A binder for this site on a Serratia phosphoribosyltransferase family protein faced a mixed chemical problem. Helices, strands and loops met in one surface, where nonpolar side chains needed covering while nearby charges and backbone groups needed partners or access to water. An antibody Fv was varied against it, and every structure and effect on binding described here was computed by modelling, not measured.

Target sequence: MKLGAFLMPAHPRYRSCLFLNGVEPGDNVYIVDDLISTGGALVGLISAVRKAGAEVSGILCVVEKRNYGGARRVFEATGISVQSLIEVDVSGEHSVVVGVNY

Starting Fv: VH: QVQLVQSGAEVKKPGASVKLSCKASGYPSRSYVMHWVRQAPGQSLEWLGWIHNKYDRTQYSQKFQDRVTITRDTSARTSYMELSSLRSGDTAVYFCARDPPFLSSHMMHYWGKGTLVTVSS VL: DIQMTQSPDSLAVSLGERATINCKSSQSLPPTLFTRSTLAWYQQKPGQPPKVLIYWVSRRASGVPDRFSASGSGTDFTLTISSLQAADVAVYYCHQSKNFISTFGQGTKVEIK

Modelled complex:
Amino acid sequence: MKLGAFLMPAHPRYRSCLFLNGVEPGDNVYIVDDLISTGGALVGLISAVRKAGAEVSGILCVVEKRNYGGARRVFEATGISVQSLIEVDVSGEHSVVVGVNY
Amino acid sequence: QVQLVQSGAEVKKPGASVKLSCKASGYPSRSYVMHWVRQAPGQSLEWLGWIHNKYDRTQYSQKFQDRVTITRDTSARTSYMELSSLRSGDTAVYFCARDPPFLSSHMMHYWGKGTLVTVSS
Amino acid sequence: DIQMTQSPDSLAVSLGERATINCKSSQSLPPTLFTRSTLAWYQQKPGQPPKVLIYWVSRRASGVPDRFSASGSGTDFTLTISSLQAADVAVYYCHQSKNFISTFGQGTKVEIK
Repeated sequence: MKLGAFLMPAHPRYRSCLFLNGVEPGDNVYIVDDLISTGGALVGLISAVRKAGAEVSGILCVVEKRNYGGARRVFEATGISVQSLIEVDVSGEHSVVVGVNY
Repeated sequence: QVQLVQSGAEVKKPGASVKLSCKASGYPSRSYVMHWVRQAPGQSLEWLGWIHNKYDRTQYSQKFQDRVTITRDTSARTSYMELSSLRSGDTAVYFCARDPPFLSSHMMHYWGKGTLVTVSS
Repeated sequence: DIQMTQSPDSLAVSLGERATINCKSSQSLPPTLFTRSTLAWYQQKPGQPPKVLIYWVSRRASGVPDRFSASGSGTDFTLTISSLQAADVAVYYCHQSKNFISTFGQGTKVEIK
């Protein structure tokens, strides 16, 4: 098992290209991220890892904005069930914890 | 570790329905896929379908889609499989199975011990 | 649904010898960038539920001895036991999950000759 890839969270004012340093064909990649919202960045990373000939074996996010649906989007697109430690629903300027998984 | 505890054996008449349960324990995550698989005596494994515990999303075998319904109760960590219009060919051991933590490949890593359903006239 | 056909239906192999099981799918099972087609192998002993041996074509599940190996692509896949042991007497199933719809092969019974 190789710890080769780690994503920087996407920010609205930034566009970044993710660099998959150290990911080789045949690798098992685990992704750890701080936040999942819409899931677009994660789908993109999974695609990049697979294009490099590796596989994403699992995904852990510290916080999931559950009502944004990103984890479901990742599952529908890739088959991967994102694991989240804390799930929140975000409404306007407020967040409500709706799940704890630790 | 993850444990899957299945409901007890059932005896049914043709034409009836059966609803089996499978309770998961030993892992806190709610994000997993639960599969249902059956095996008639001396026969091969047959996949019936799966349900995603978190999203209440299902997928069914084409062979069984008209007769099988898979549901879940997320708070009880329990999946249910109901098979209707039973016939003698439905006599089988029915297993639940789920993927491991952090390895979401639709790999059936944890298995229940199975529930025998006997359909006799 | 994709049909999975195993060969042989049964196989008798002397202890310590190589056992080879083939699995053929009715459709190609290529990997994709967005959805996964997974080919797996399961072992089942009498009175027990199945146990996964191999997933994603060739990757051994945790705790599976390295005498089990697997390979393949397209429609043709192979499970190999390099040196058969008494504990390996079982029925072996290939399994596919392209587009999240699973099917099993009919099984191959492996016995000691």

Numbering is sequential along each chain. Antibody residues carry the label VH or VL, and unlabelled residues belong to the target. In the starting model, VH V33, W50, H52 and Y55 gathered around F75, VH K54 paired with E64 and E87, and CDR-H3 formed backbone hydrogen bonds with S57 and G58. CDR-L1 lay along the helix bearing R50. Each mutant was compared with the parent sequence, meaning the best design up to that point.

VH Y55L/VL W56K gave a large predicted loss. In CDR-H2, the tyrosine had rested against A71, R72 and F75 and hydrogen-bonded to the R72 backbone, while the CDR-L2 tryptophan had covered E55 and S57. The mutant could not be placed reliably, so the removal of two broad aromatic faces was only a plausible cause.

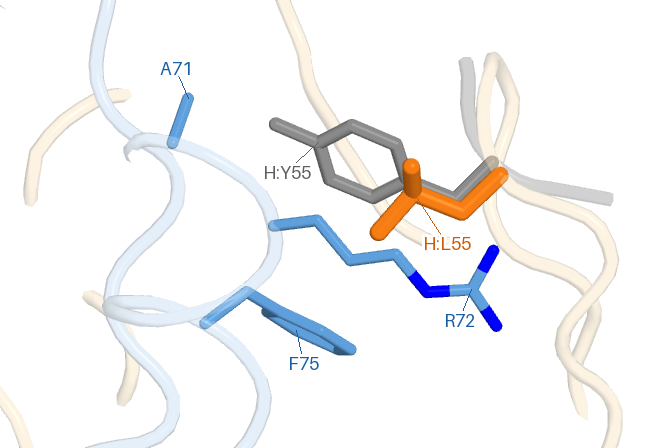
VH Y55L overlaid on the earlier pose near A71, R72 and F75, with the old side chain gray, the new one orange and target residues blue. Here and below, any dashes link polar atoms that lie close in one sampled model; the description keeps to bonds found in a majority of the models.

A large predicted loss followed VH S29M/Y55D/VL F100N, and the binding mode was again uncertain. Methionine could not reproduce the serine's hydrogen bond to Q83. Small polar groups also replaced the ring beside F75 and the CDR-L3 ring lying on G79, though the three effects could not be separated.

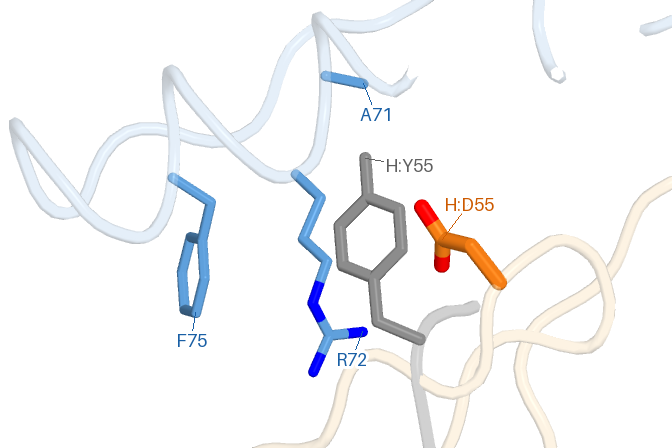
VH Y55D beside A71, R72 and F75.

For VH Y55E/L103N/VL T32W, the predicted loss was large. VH L103 had lain against S57 and bonded to it backbone to backbone, whereas VL T32 had only grazed R50. No dependable arrangement emerged to show whether glutamate could exploit nearby R72, or which mutation mattered most.

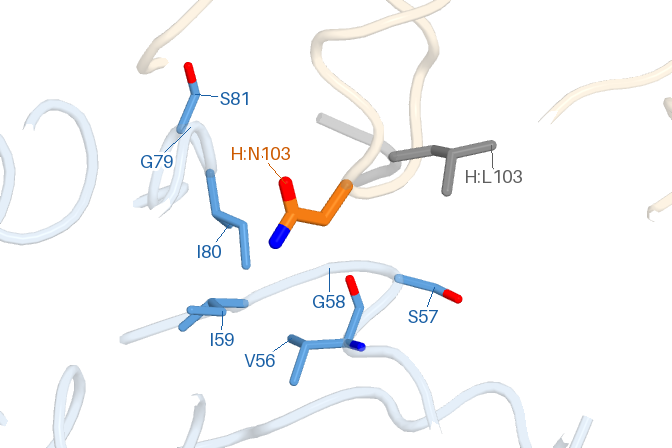
VH L103N overlaid on the earlier pose near S57, G58 and I80.

VH L103K/VL R59H produced a large predicted loss, with no trustworthy model of the complex. Lysine brought a charge to the leucine's place against S57, and histidine may have been too short to keep the arginine's hydrogen bond to N28.

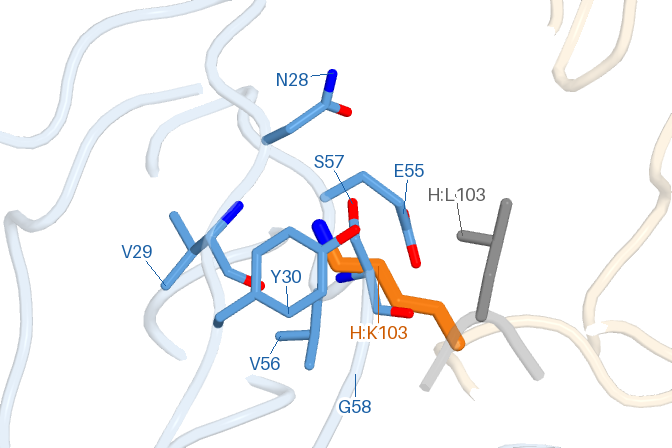
VH L103K overlaid on the earlier pose near N28, Y30 and S57.

VH R57L/VL F34L brought a predicted gain and became the parent sequence. VH L57 gave up a salt bridge to E76 but nestled against R72, F75 and E76. VL L34 kept the phenylalanine's contacts with V43 and S47, reached T78 and added a backbone hydrogen bond to R50. An exposed ion pair often contributes little in water, so better nonpolar fit may have outweighed it, although neither leucine was tested alone.

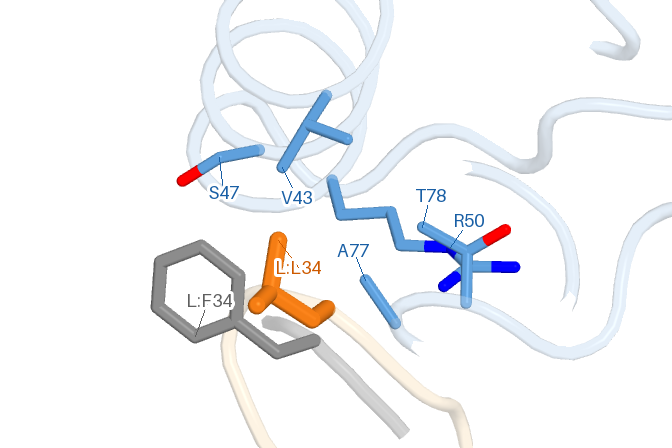
VL F34L among V43, S47, R50, A77 and T78.

With VH S31E/Y32M/Y55T came a large predicted loss. The backbone hydrogen bond of VH position 31 moved from Q83 to S81, and the methionine, like the tyrosine before it, made only glancing contact. VH T55 bonded to R72 but no longer reached A71. VH F102 and L103 also lost their backbone bonds to G58 and S57, with VH S104 taking over the latter, which suggested that CDR-H3 had slipped.

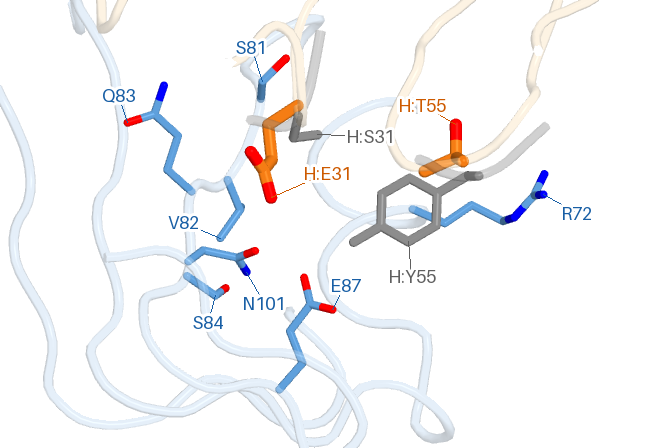
VH S31E/Y55T with R72, S81, V82 and Q83.

The single mutation VH P101Q led to a large predicted loss. Neither residue touched the target consistently in this comparison, yet VH S105 lost its contact with F75 and its hydrogen bonds to G79. Proline restricts backbone rotation and probably held CDR-H3 in a useful shape.

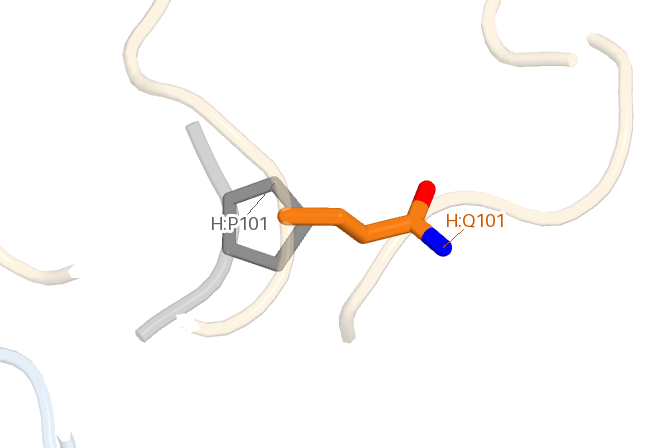
VH P101Q, with no target residue close enough to be drawn.

VH S104E left predicted binding essentially unchanged and was not kept. Serine had brushed G79, and glutamate merely skimmed T78, G79 and I80. The position apparently had room for a charge but gained nothing from it.

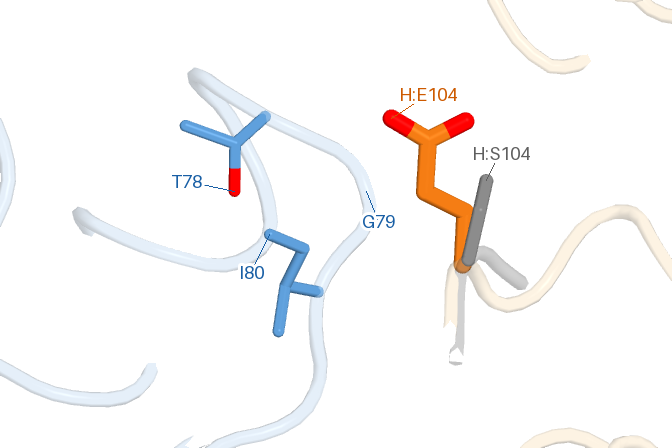
VH S104E near T78, G79 and I80.

VH K54R/Y55Q/VL R36W incurred a large predicted loss. VH R54 kept the salt bridge to E87 and bonded to N101, but abandoned E64, while VH Q55 retained R72 without A71. VL W36 lay on T78 and G79, forfeiting the arginine's salt bridge to E55. Two acidic partners were thus given up in one mutant, which may have added to the cost of the missing ring.

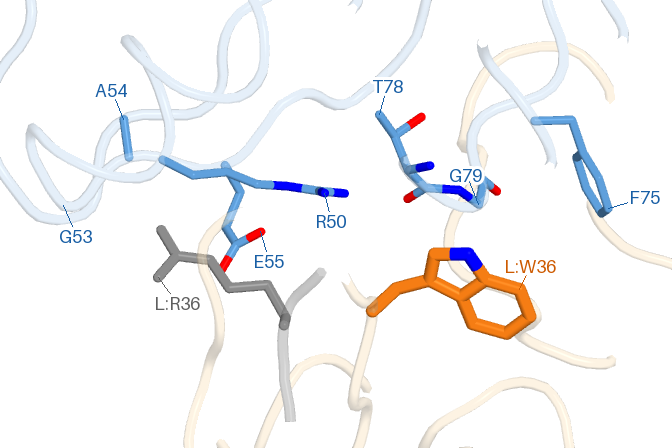
VL R36W with R50, E55, T78 and G79.

VH Y55H/VL T32N/F100K yielded a predicted gain and was carried forward. Histidine lay against A71 and R72, like the parent's tyrosine, and also touched F75. Every nonaromatic replacement here had belonged to a losing mutant, suggesting a preference for a flat ring, though other mutations always came along. VL K100 exchanged the phenylalanine's contact with G79 for packing on F75 and a hydrogen bond to the E76 backbone, a role suited to lysine's hydrocarbon stem and charged tip. VL position 32 had no persistent contact before or after.

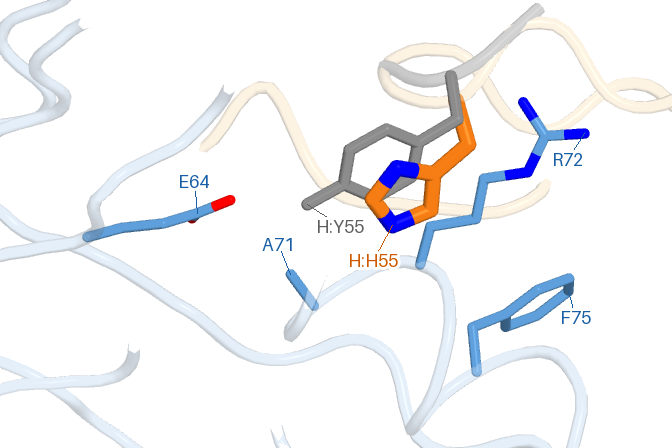
VH Y55H with E64, A71, R72 and F75.

For VL R36N the result was a predicted gain, making this mutant the parent sequence. Arginine had formed a salt bridge with E55 but also sat close to the positive charge of R50. Asparagine kept E55 as a hydrogen-bonding partner, presumably without that repulsion. The surrounding loop adjusted: VL N32 gained a backbone bond to R50 as VL L34 lost one, and the leucine reached V43 and A77.

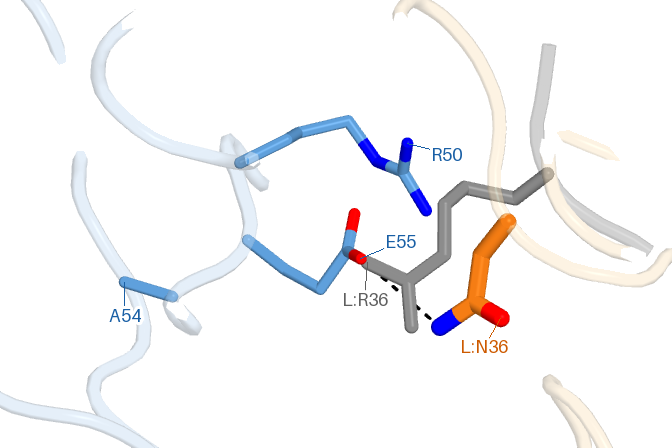
VL R36N beside R50, A54 and E55.

VH P101Q/S104E/VL N36R registered a predicted loss. VH Q101 kept a contact that the proline now made with Q83 and added a backbone bond, and VH E104 formed a salt bridge with R50. However, VL R36 pressed against R50 again without asparagine's hydrogen bond to E55, and the recently gained contacts of VL N32 and L34 disappeared. The new ion pair evidently did not compensate for two changes that had each looked unfavorable alone.

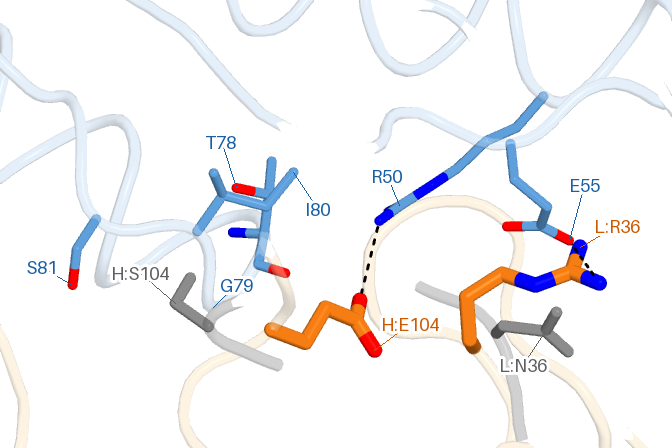
VL N36R and VH S104E with R50, E55 and G79.

A predicted loss accompanied VH R30L/VL N36K/R59N. The three positions surrendered their hydrogen bonds to N101, E55 and N28, respectively, and the VL N32 and L33 backbones let go of R50. Lysine found no stable partner, consistent with positive charge being unwelcome at VL position 36, although it was not the only change.

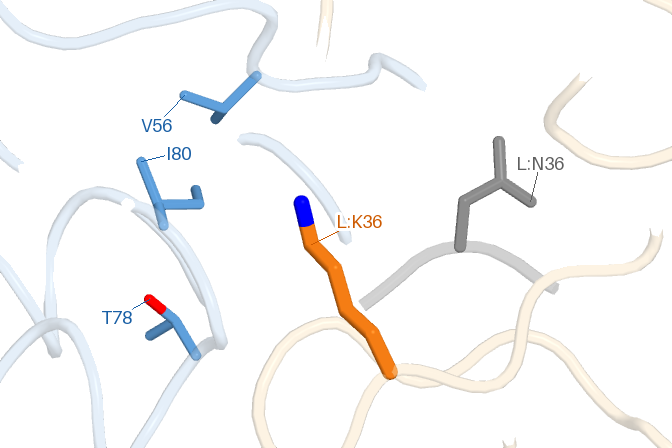
VL N36K near V56, T78 and I80, with the old binder overlaid on the new pose.

VL N32F resulted in a predicted loss. A backbone hydrogen bond to R50 gave way to a faint touch, and VL L34 withdrew from V43, A77 and T78. Since the missing bond involved the main chain, the bulky ring probably acted by displacing the loop.

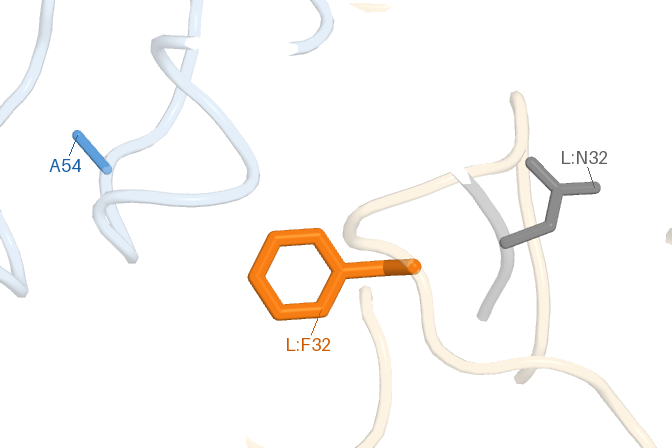
VL N32F near A54, with the old binder overlaid on the new pose.

The outcome of VL L33D was a predicted loss. Although aspartate might seem a natural partner for R50, it made no lasting contact. The backbone bonds from VL positions 32 and 33 to R50 vanished, and VL L34 left V43 and S47, again pointing to a disturbed loop.

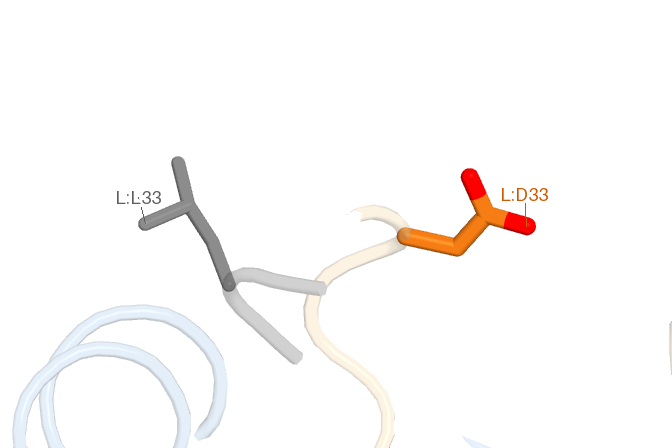
VL L33D, with the old binder overlaid on the new pose and no target residue close enough to be drawn.

VL L34Y/T35D/R59Y showed a predicted loss. Where leucine had fitted among V43, S47, A77 and T78, tyrosine only skirted the patch, perhaps because it was too large. Aspartate lost the threonine's backbone bond to R50 and most of its contact with T78. VL Y59 bonded to the G26 backbone instead of N28, and VL N36 parted from E55.

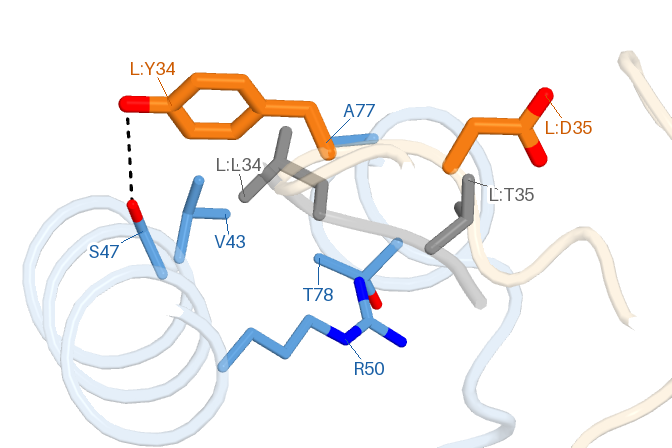
VL L34Y/T35D with V43, S47, R50, A77 and T78.

The best design was therefore the one completed by VL R36N, carrying VH Y55H/R57L and VL T32N/F34L/R36N/F100K. It showed a large predicted gain over the start and a confidently modelled interface.

Final Fv: VH: QVQLVQSGAEVKKPGASVKLSCKASGYPSRSYVMHWVRQAPGQSLEWLGWIHNKHDLTQYSQKFQDRVTITRDTSARTSYMELSSLRSGDTAVYFCARDPPFLSSHMMHYWGKGTLVTVSS VL: DIQMTQSPDSLAVSLGERATINCKSSQSLPPNLLTNSTLAWYQQKPGQPPKVLIYWVSRRASGVPDRFSASGSGTDFTLTISSLQAADVAVYYCHQSKNKISTFGQGTKVEIK

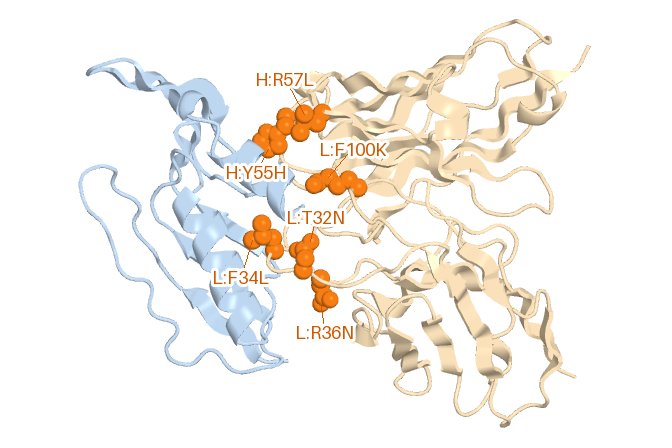
The whole final complex, with the target pale blue, the binder pale orange and side chains that differ from the start as orange spheres.

Overall, the predictions favored enclosing F75 with VH V33, W50 and H52, a flat ring at VH 55, leucine at VH 57 and lysine at VL 100. The best design also kept VH K54 between E64 and E87, hydrogen bonds from VH S29, R30 and S31 to Q83 and N101, and VL R59 on N28. In CDR-H3, proline at VH 101 was preferred, with VH F102 on Y30, L60 and Q83 and the VH L103 backbone on S57. Along the R50 helix, the models favored leucine at VL 34, backbone hydrogen bonds from VL N32, L33 and T35, and a small neutral partner for E55 at VL 36. They argued against positive charge at that position, nonaromatic residues at VH 55, and bulky or acidic substitutions that pulled CDR-L1 away from the target.